Design review of a nanobody against a DUF2493 domain-containing protein

The nanobody covers a largely helical surface of its target, a DUF2493 domain-containing protein, along with a neighbouring strand and loops. Aromatic and aliphatic side chains lie there among polar and charged ones. All structures and binding effects described here are computed predictions, not measurements.

Target sequence: MKVLIAGSRYYRDYQKILAVVKSLDIDLLIAGGCRGADTLGVRAARQCGIRYVEYPADWQRFGKSAGPIRNAQMLKMEKPDLVLVFHEDLTKSKGTRDMIISASLAGISYRIFT

Starting nanobody: QVQLVESGGGSVQAGGSLRLSCAASGVTDSISVYGWFRQAPGKQREFVAAILASGSDTYYADSVKGRFTITRDNAKNTMYLQMDSLKPEDTAVYYCNAEARTTYSGYIDYWGQGTQVTVSS

Here is the predicted structure of the unmutated complex.
Amino acid sequence: MKVLIAGSRYYRDYQKILAVVKSLDIDLLIAGGCRGADTLGVRAARQCGIRYVEYPADWQRFGKSAGPIRNAQMLKMEKPDLVLVFHEDLTKSKGTRDMIISASLAGISYRIFT
Amino acid sequence: QVQLVESGGGSVQAGGSLRLSCAASGVTDSISVYGWFRQAPGKQREFVAAILASGSDTYYADSVKGRFTITRDNAKNTMYLQMDSLKPEDTAVYYCNAEARTTYSGYIDYWGQGTQVTVSS
Repeated sequence: MKVLIAGSRYYRDYQKILAVVKSLDIDLLIAGGCRGADTLGVRAARQCGIRYVEYPADWQRFGKSAGPIRNAQMLKMEKPDLVLVFHEDLTKSKGTRDMIISASLAGISYRIFT
Repeated sequence: QVQLVESGGGSVQAGGSLRLSCAASGVTDSISVYGWFRQAPGKQREFVAAILASGSDTYYADSVKGRFTITRDNAKNTMYLQMDSLKPEDTAVYYCNAEARTTYSGYIDYWGQGTQVTVSS
């Protein structure tokens, strides 16, 4: 299955991310290229021998729209089966909530971990 | 190679309208987004509008939201920027852009030559 990792730039619980990644039959891990959850997700994929692709936001090119565009690129280009969200407090991240809303509107399942 | 050619620029009075076109050739499945950017004299190039290559999702800079509309004609492989309620501050060279994804985490940008838009007060 294809899995998209999203979440906080400050998320640090690698063992939780690794455990979740190991619990799934992942063919491709998709991440936004940010620090925190994105970077730890890619590290987990590397440790497990899972293929991955990164979609870093192009802040210089798109400014304020870079995050939303990158999120939509990941959902539209890769069409993941599942979105995994790792965030200590979703009330504090509009970008992560935007990803959840976009996944829901596209009919893509998601799971949230704190 | 991906090639982008802009047209439709010109001079217009404030409050007027223009429609820019961008004809794309050599397009590949790796193209993820098309966009319009602009550069006024002495300023950095700035984002105007974007449309996803796979779908109809659109994005706009705050300065043009509600006045500009980006669209695509899939049959002609052509992108458009409809510019309404033009202001003197919209005066710039407008560039068509396409972004292609690489295998892991890279981008390749393709740019047109630009088309001049001049808005007189």

Residues are numbered sequentially along each chain, not by an antibody scheme. At the start, the binder's framework residues F37 and F47 rest against target F62, CDR1 meets target Q73 and M77, CDR2 lies along the target helix from P68 to K76, and CDR3 reaches from target E54 to R61. Each round builds on the best design so far.

1. The binder carrying D29Y and D109S is predicted to bind less well than the starting design. In CDR1, D29 only grazes target M77, whereas D109 in CDR3 forms a salt bridge with target R61. Serine cannot replace that charge, which may explain the loss, but the variant has no reliable pose and the substitutions are not separated.

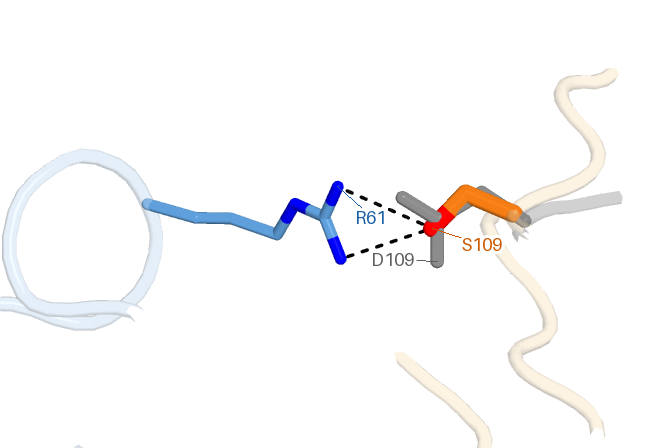
D109S is shown beside target R61, with the old side chain in gray, the new one in orange and the target in blue. These views use one predicted model apiece and draw its polar contacts as dashes; the description keeps to bonds found in a majority of the models.

2. With S54R and Y59K, both in CDR2, the binder is expected to hold the target less firmly. Binder S54 lies at the edge of target K76, and Y59 covers target P68 and I69. No dependable pose emerges, but arginine near a lysine and a charge on a hydrophobic patch are both plausible costs.

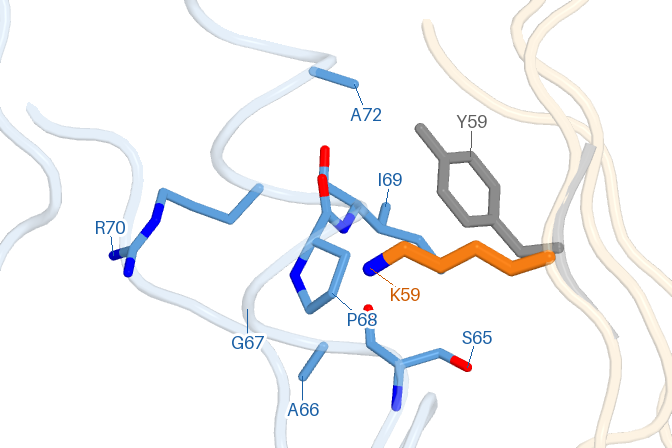
Y59K is overlaid on the earlier design's pose near target P68, I69 and A72.

3. The E99Q form of the binder is predicted to grip more tightly. In CDR3, E99 forms a salt bridge with target R61 and a hydrogen bond with target Q73, but sits close to the target's acidic D58. Glutamine keeps only the hydrogen bond, suggesting that relief from repulsion outweighs the lost bridge. Elsewhere, binder R101 gains a salt bridge to target E78, while binder D57 loses one to target K76. E99Q is carried forward.

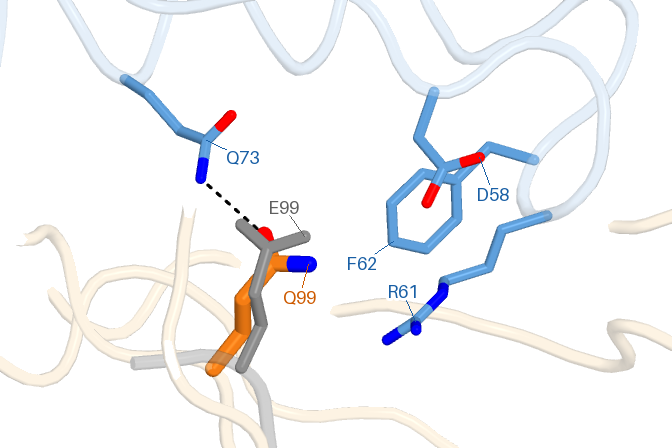
E99Q is shown among target D58, R61, F62 and Q73.

4. If Y107L and D109Y are introduced into CDR3, predicted binding weakens sharply. Binder Y107 lies against target Y55, P56 and Q73, hydrogen bonding to Q73 and the P56 backbone. Leucine has neither its ring nor its hydroxyl, and tyrosine at 109 offers no charge to target R61. Either loss could matter, and the variant cannot be placed with confidence.

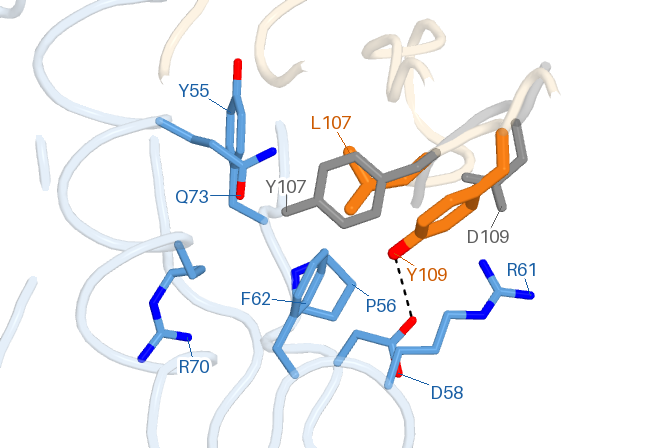
Y107L and D109Y are shown with target Y55, P56, R61 and Q73.

5. The Y107F variant is computed to be a looser binder than the best design so far. Phenylalanine still meets target Y55 and Q73, but loses the contact with target P56 and the tyrosine's hydrogen bonds. The hydroxyl therefore appears useful, at least in this sequence background.

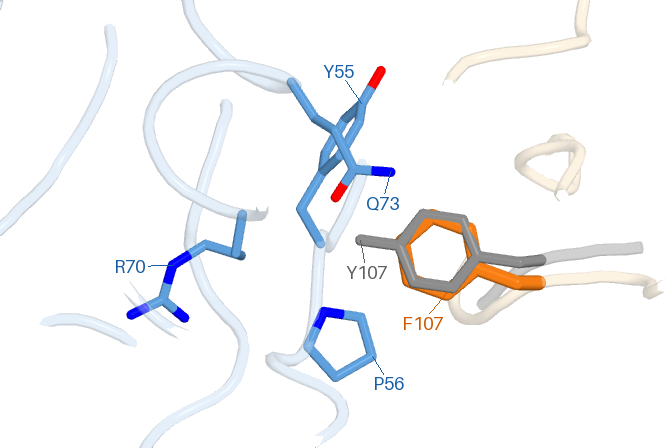
Y107F is shown beside target Y55, P56, R70 and Q73.

6. The binder is altered by L52M and S54E in CDR2, and its modelled grip tightens. The flexible methionine keeps leucine's contacts with target A72 and K76 and also reaches Q73. Glutamate replaces a marginal contact with a salt bridge to target K79, and binder D57 pairs with target K76 again. Packing and charge matching may both contribute, despite framework K65 now approaching target K64. Both substitutions are kept.

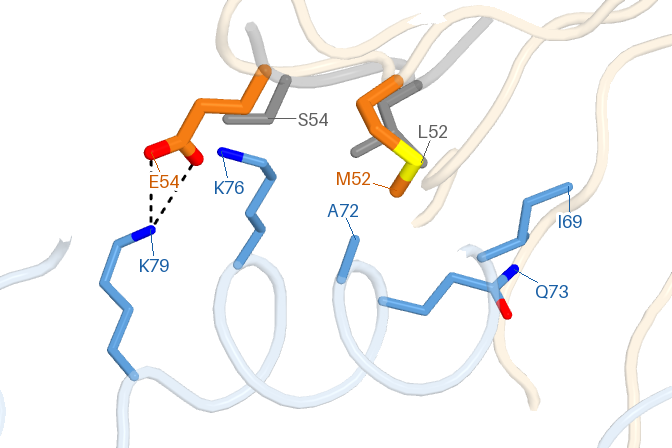
L52M and S54E are shown with target A72, Q73, K76 and K79.

7. The binder carrying Y104H and G106M in CDR3 is predicted to underperform the best design so far. Binder Y104 shares a backbone hydrogen bond with target E54, and G106 skims target E54 and P56. Neither replacement makes a lasting contact, although binder S105 picks up a hydrogen bond to the target E54 backbone. A change in loop shape is a possible cause.

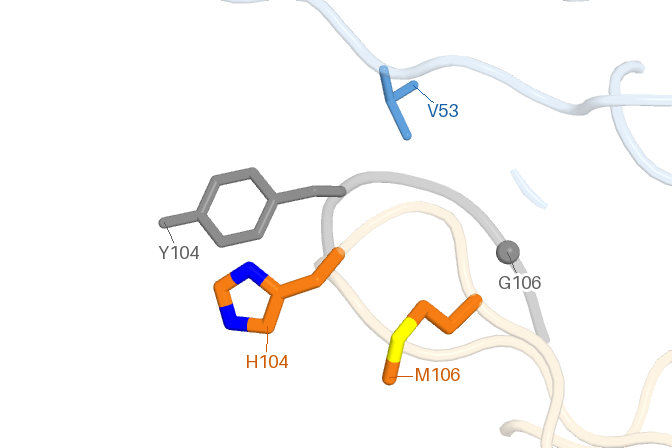
Y104H and G106M are shown near target V53.

8. With S32T in CDR1 and R101Y in CDR3, the binder is expected to hold the target far less firmly. Threonine keeps serine's hydrogen bond to target Q73 but no longer packs against it. Tyrosine stays on target Y55, without arginine's hydrogen bond there or its salt bridge to target E78. The CDR2 bridges to target K76 and K79 also disappear, suggesting a wider disturbance.

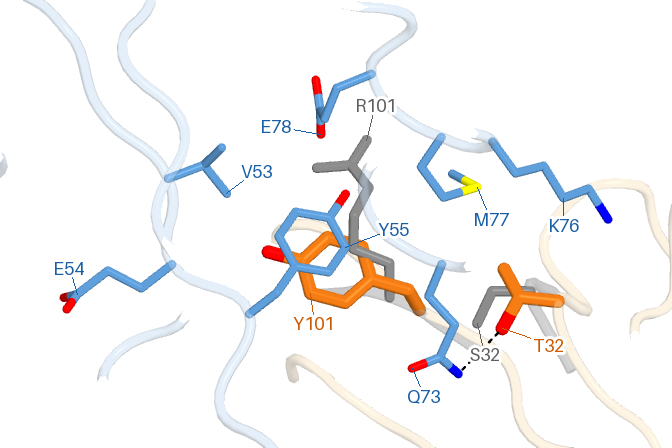
S32T and R101Y are shown with target Y55, Q73, M77 and E78.

9. The form with T103S and Y107F is predicted to grip about as tightly as the best design so far. Binder position 103, in CDR3, gives up only a faint contact with target V53, while F107 retains target Y55 and loses the tyrosine's other contacts. The contacts do not explain why Y107F is tolerated here but not in round 5. Neither substitution is kept.

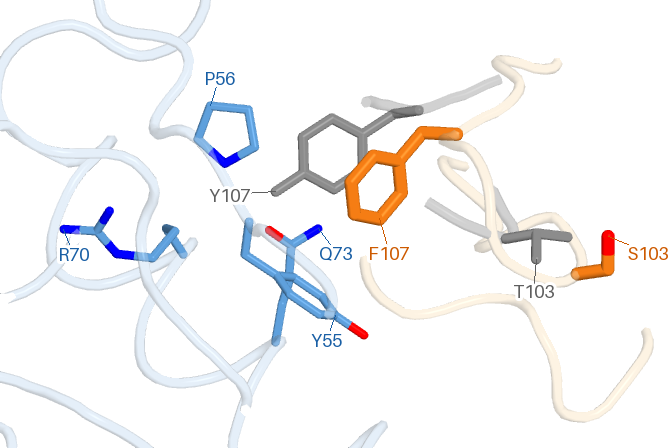
T103S and Y107F are shown with target Y55, P56, R70 and Q73.

10. If A50W is introduced into CDR2, computed binding weakens greatly. Alanine just brushes target I69, and the tryptophan variant yields no trustworthy pose. The space beside this helix is probably too small for so large a ring.

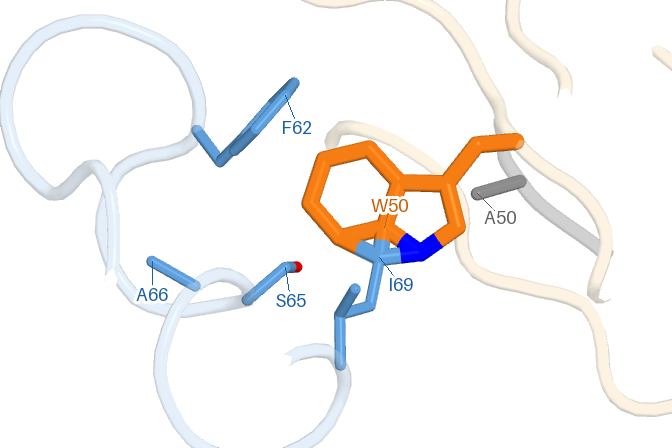
A50W is shown near target F62, S65, A66 and I69.

11. The variant with R101Y alone is predicted to be looser than the best design so far. Tyrosine touches target V53 and Y55 and hydrogen bonds to the target E54 backbone. In this setting, that apparently fails to offset the loss of arginine's bonds to target Y55 and E78 and of binder Y104's backbone bond to target E54.

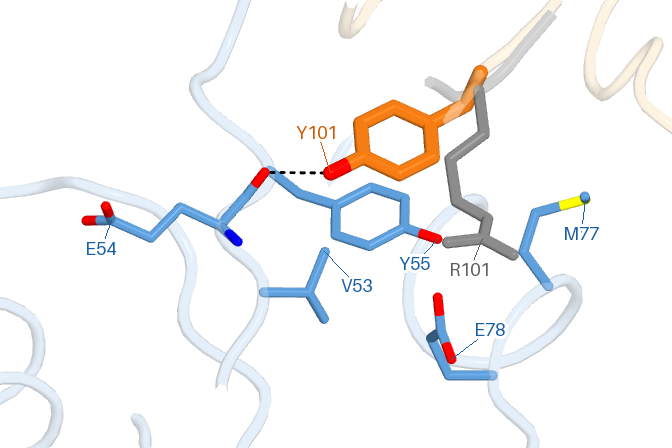
R101Y is shown among target V53, E54, Y55 and E78.

12. The binder is altered by S32T alone, and its predicted grip loosens. As in round 8, the hydrogen bond to target Q73 and the contact with target M77 survive, but packing against Q73 does not. The added methyl group may keep the side chain from settling as closely.

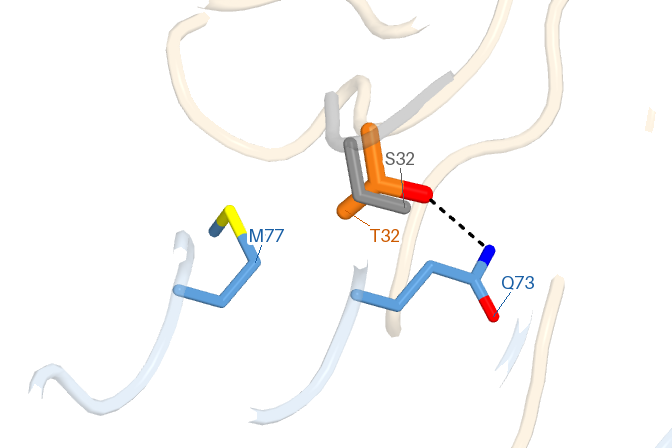
S32T is shown beside target Q73 and M77.

13. The binder carrying Y59K and R101N falls far below the best design so far in predicted binding. Lysine again removes the ring over target P68 and I69, and the short, neutral asparagine cannot form a salt bridge with target E78. Both may hurt, though there is no reliable pose to show how.

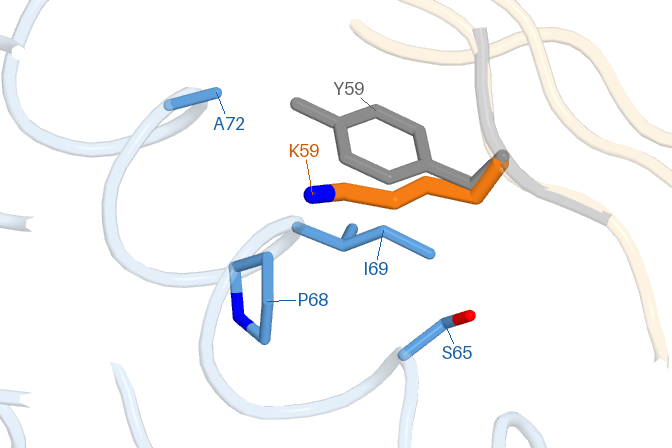
Y59K is overlaid on the earlier design's pose near target S65, P68, I69 and A72.

14. With D57L in CDR2, the binder is expected to hold the target much less firmly. A salt bridge to target K76 gives way to a glancing contact with target A72. Binder M52 also loses target K76, binder E54 loses target K79, and binder Y104 loses its backbone bond. The aspartate may help position CDR2 against this basic stretch.

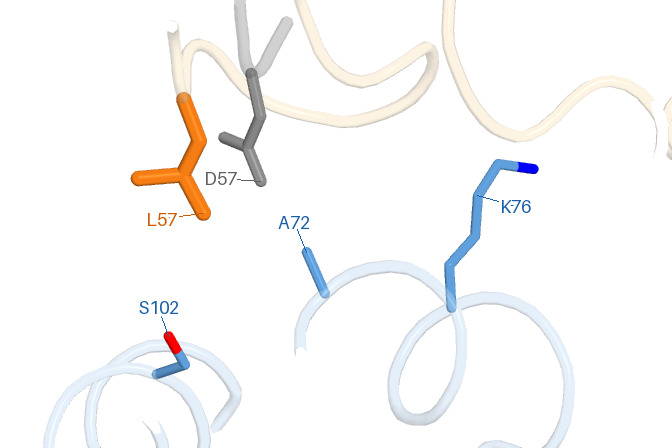
D57L is shown near target A72 and K76.

15. The D109K form of the binder is predicted to grip far less tightly. It puts a positive charge where aspartate pairs with target R61. The pose is uncertain, so repulsion is an inference, but a need for an acid here also fits the serine and tyrosine variants of rounds 1 and 4.

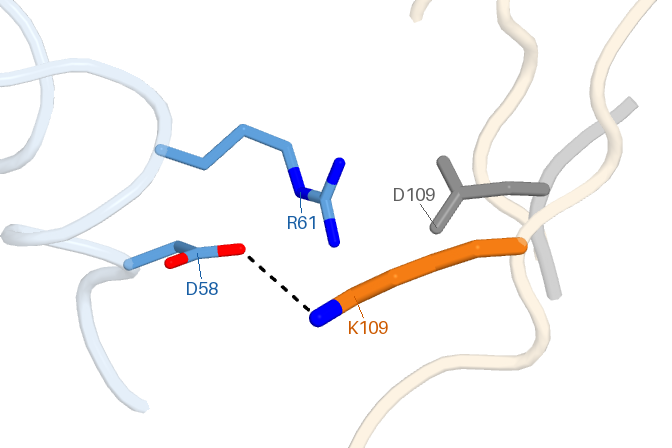
D109K is shown with target D58 and R61.

16. If V33L and R101Y are introduced, predicted binding improves. In CDR1, valine scarcely reaches target Q73, whereas the longer leucine settles against the hydrophobic target F62 and I69. Binder Y101 lies on target Y55 and M77, without the bridge to E78. Since R101Y alone is unfavorable in the same background, V33L appears to supply the gain, either directly or by accommodating the tyrosine. Both are carried forward.

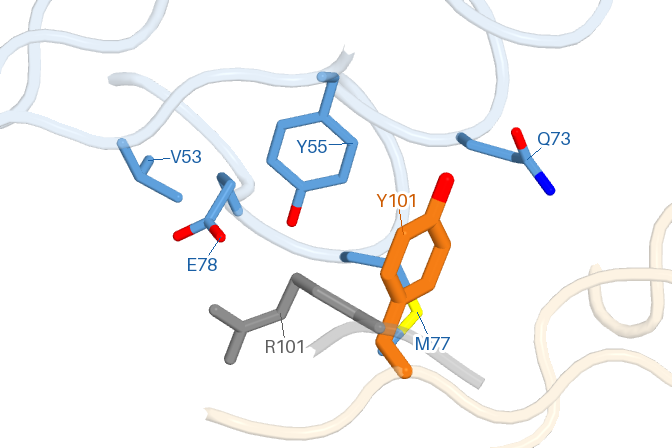
R101Y is shown with target V53, Y55, M77 and E78.

17. The variant with Y104P and I108D in CDR3 is computed to be tighter than the best design so far. Binder Y104 has no stable contact at this stage, and proline restores the backbone hydrogen bond to target E54, perhaps by stiffening the loop. Binder Y101 leaves target M77 for target E54 and bonds to its backbone. Position 108 makes no steady contact before or after, and the two contributions cannot be separated. Both substitutions are kept.

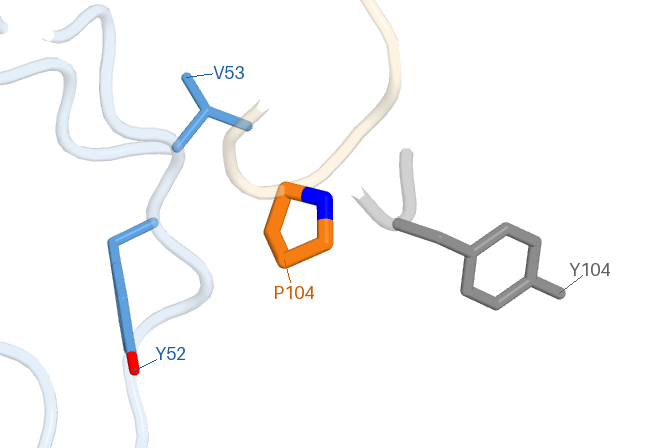
Y104P is shown near target Y52 and V53, with the earlier binder overlaid on the variant's pose.

The best design overall comes from round 17 and is predicted to bind far better than the start. It carries V33L, L52M, S54E, E99Q, R101Y, Y104P and I108D.

Final nanobody: QVQLVESGGGSVQAGGSLRLSCAASGVTDSISLYGWFRQAPGKQREFVAAIMAEGSDTYYADSVKGRFTITRDNAKNTMYLQMDSLKPEDTAVYYCNAQAYTTPSGYDDYWGQGTQVTVSS

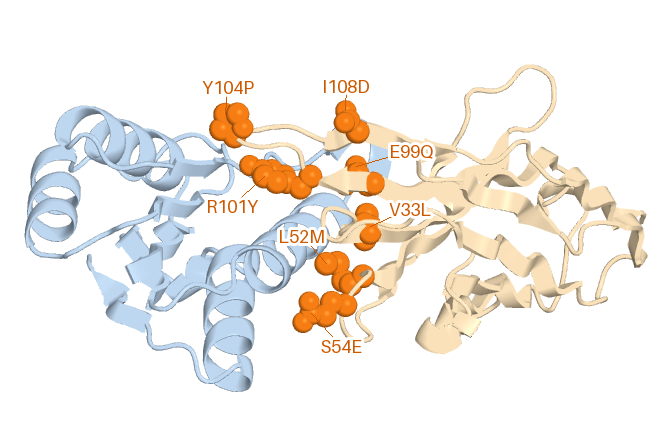
The final complex is shown with the target in pale blue, the binder in pale orange and the side chains that differ from the start as orange spheres.

The predictions favor a binder that covers target F62, P68 and I69 with hydrophobic side chains, here L33, F37, F47 and Y59. Around target Q73, they favor a small serine at binder position 32 and a neutral hydrogen-bonding glutamine at 99, with methionine fitting at 52. Acids suit the basic rim, where binder D109 meets target R61, D62 meets target K64 and E54 meets target K79. Binder D57 is also worth keeping, although its bridge to target K76 is absent from the final model.

Along target E54 to P56, the preferred CDR3 combines aromatic packing with backbone hydrogen bonds through Y101, P104 and Y107. Tyrosine at 101 is favored only alongside L33, and tyrosine is a safer choice than phenylalanine at 107. The predictions argue against great bulk at binder position 50, branching at 32 and removing the acids at 57 or 109. Less directly, from paired substitutions, they also disfavor positive charges at 54 and 59.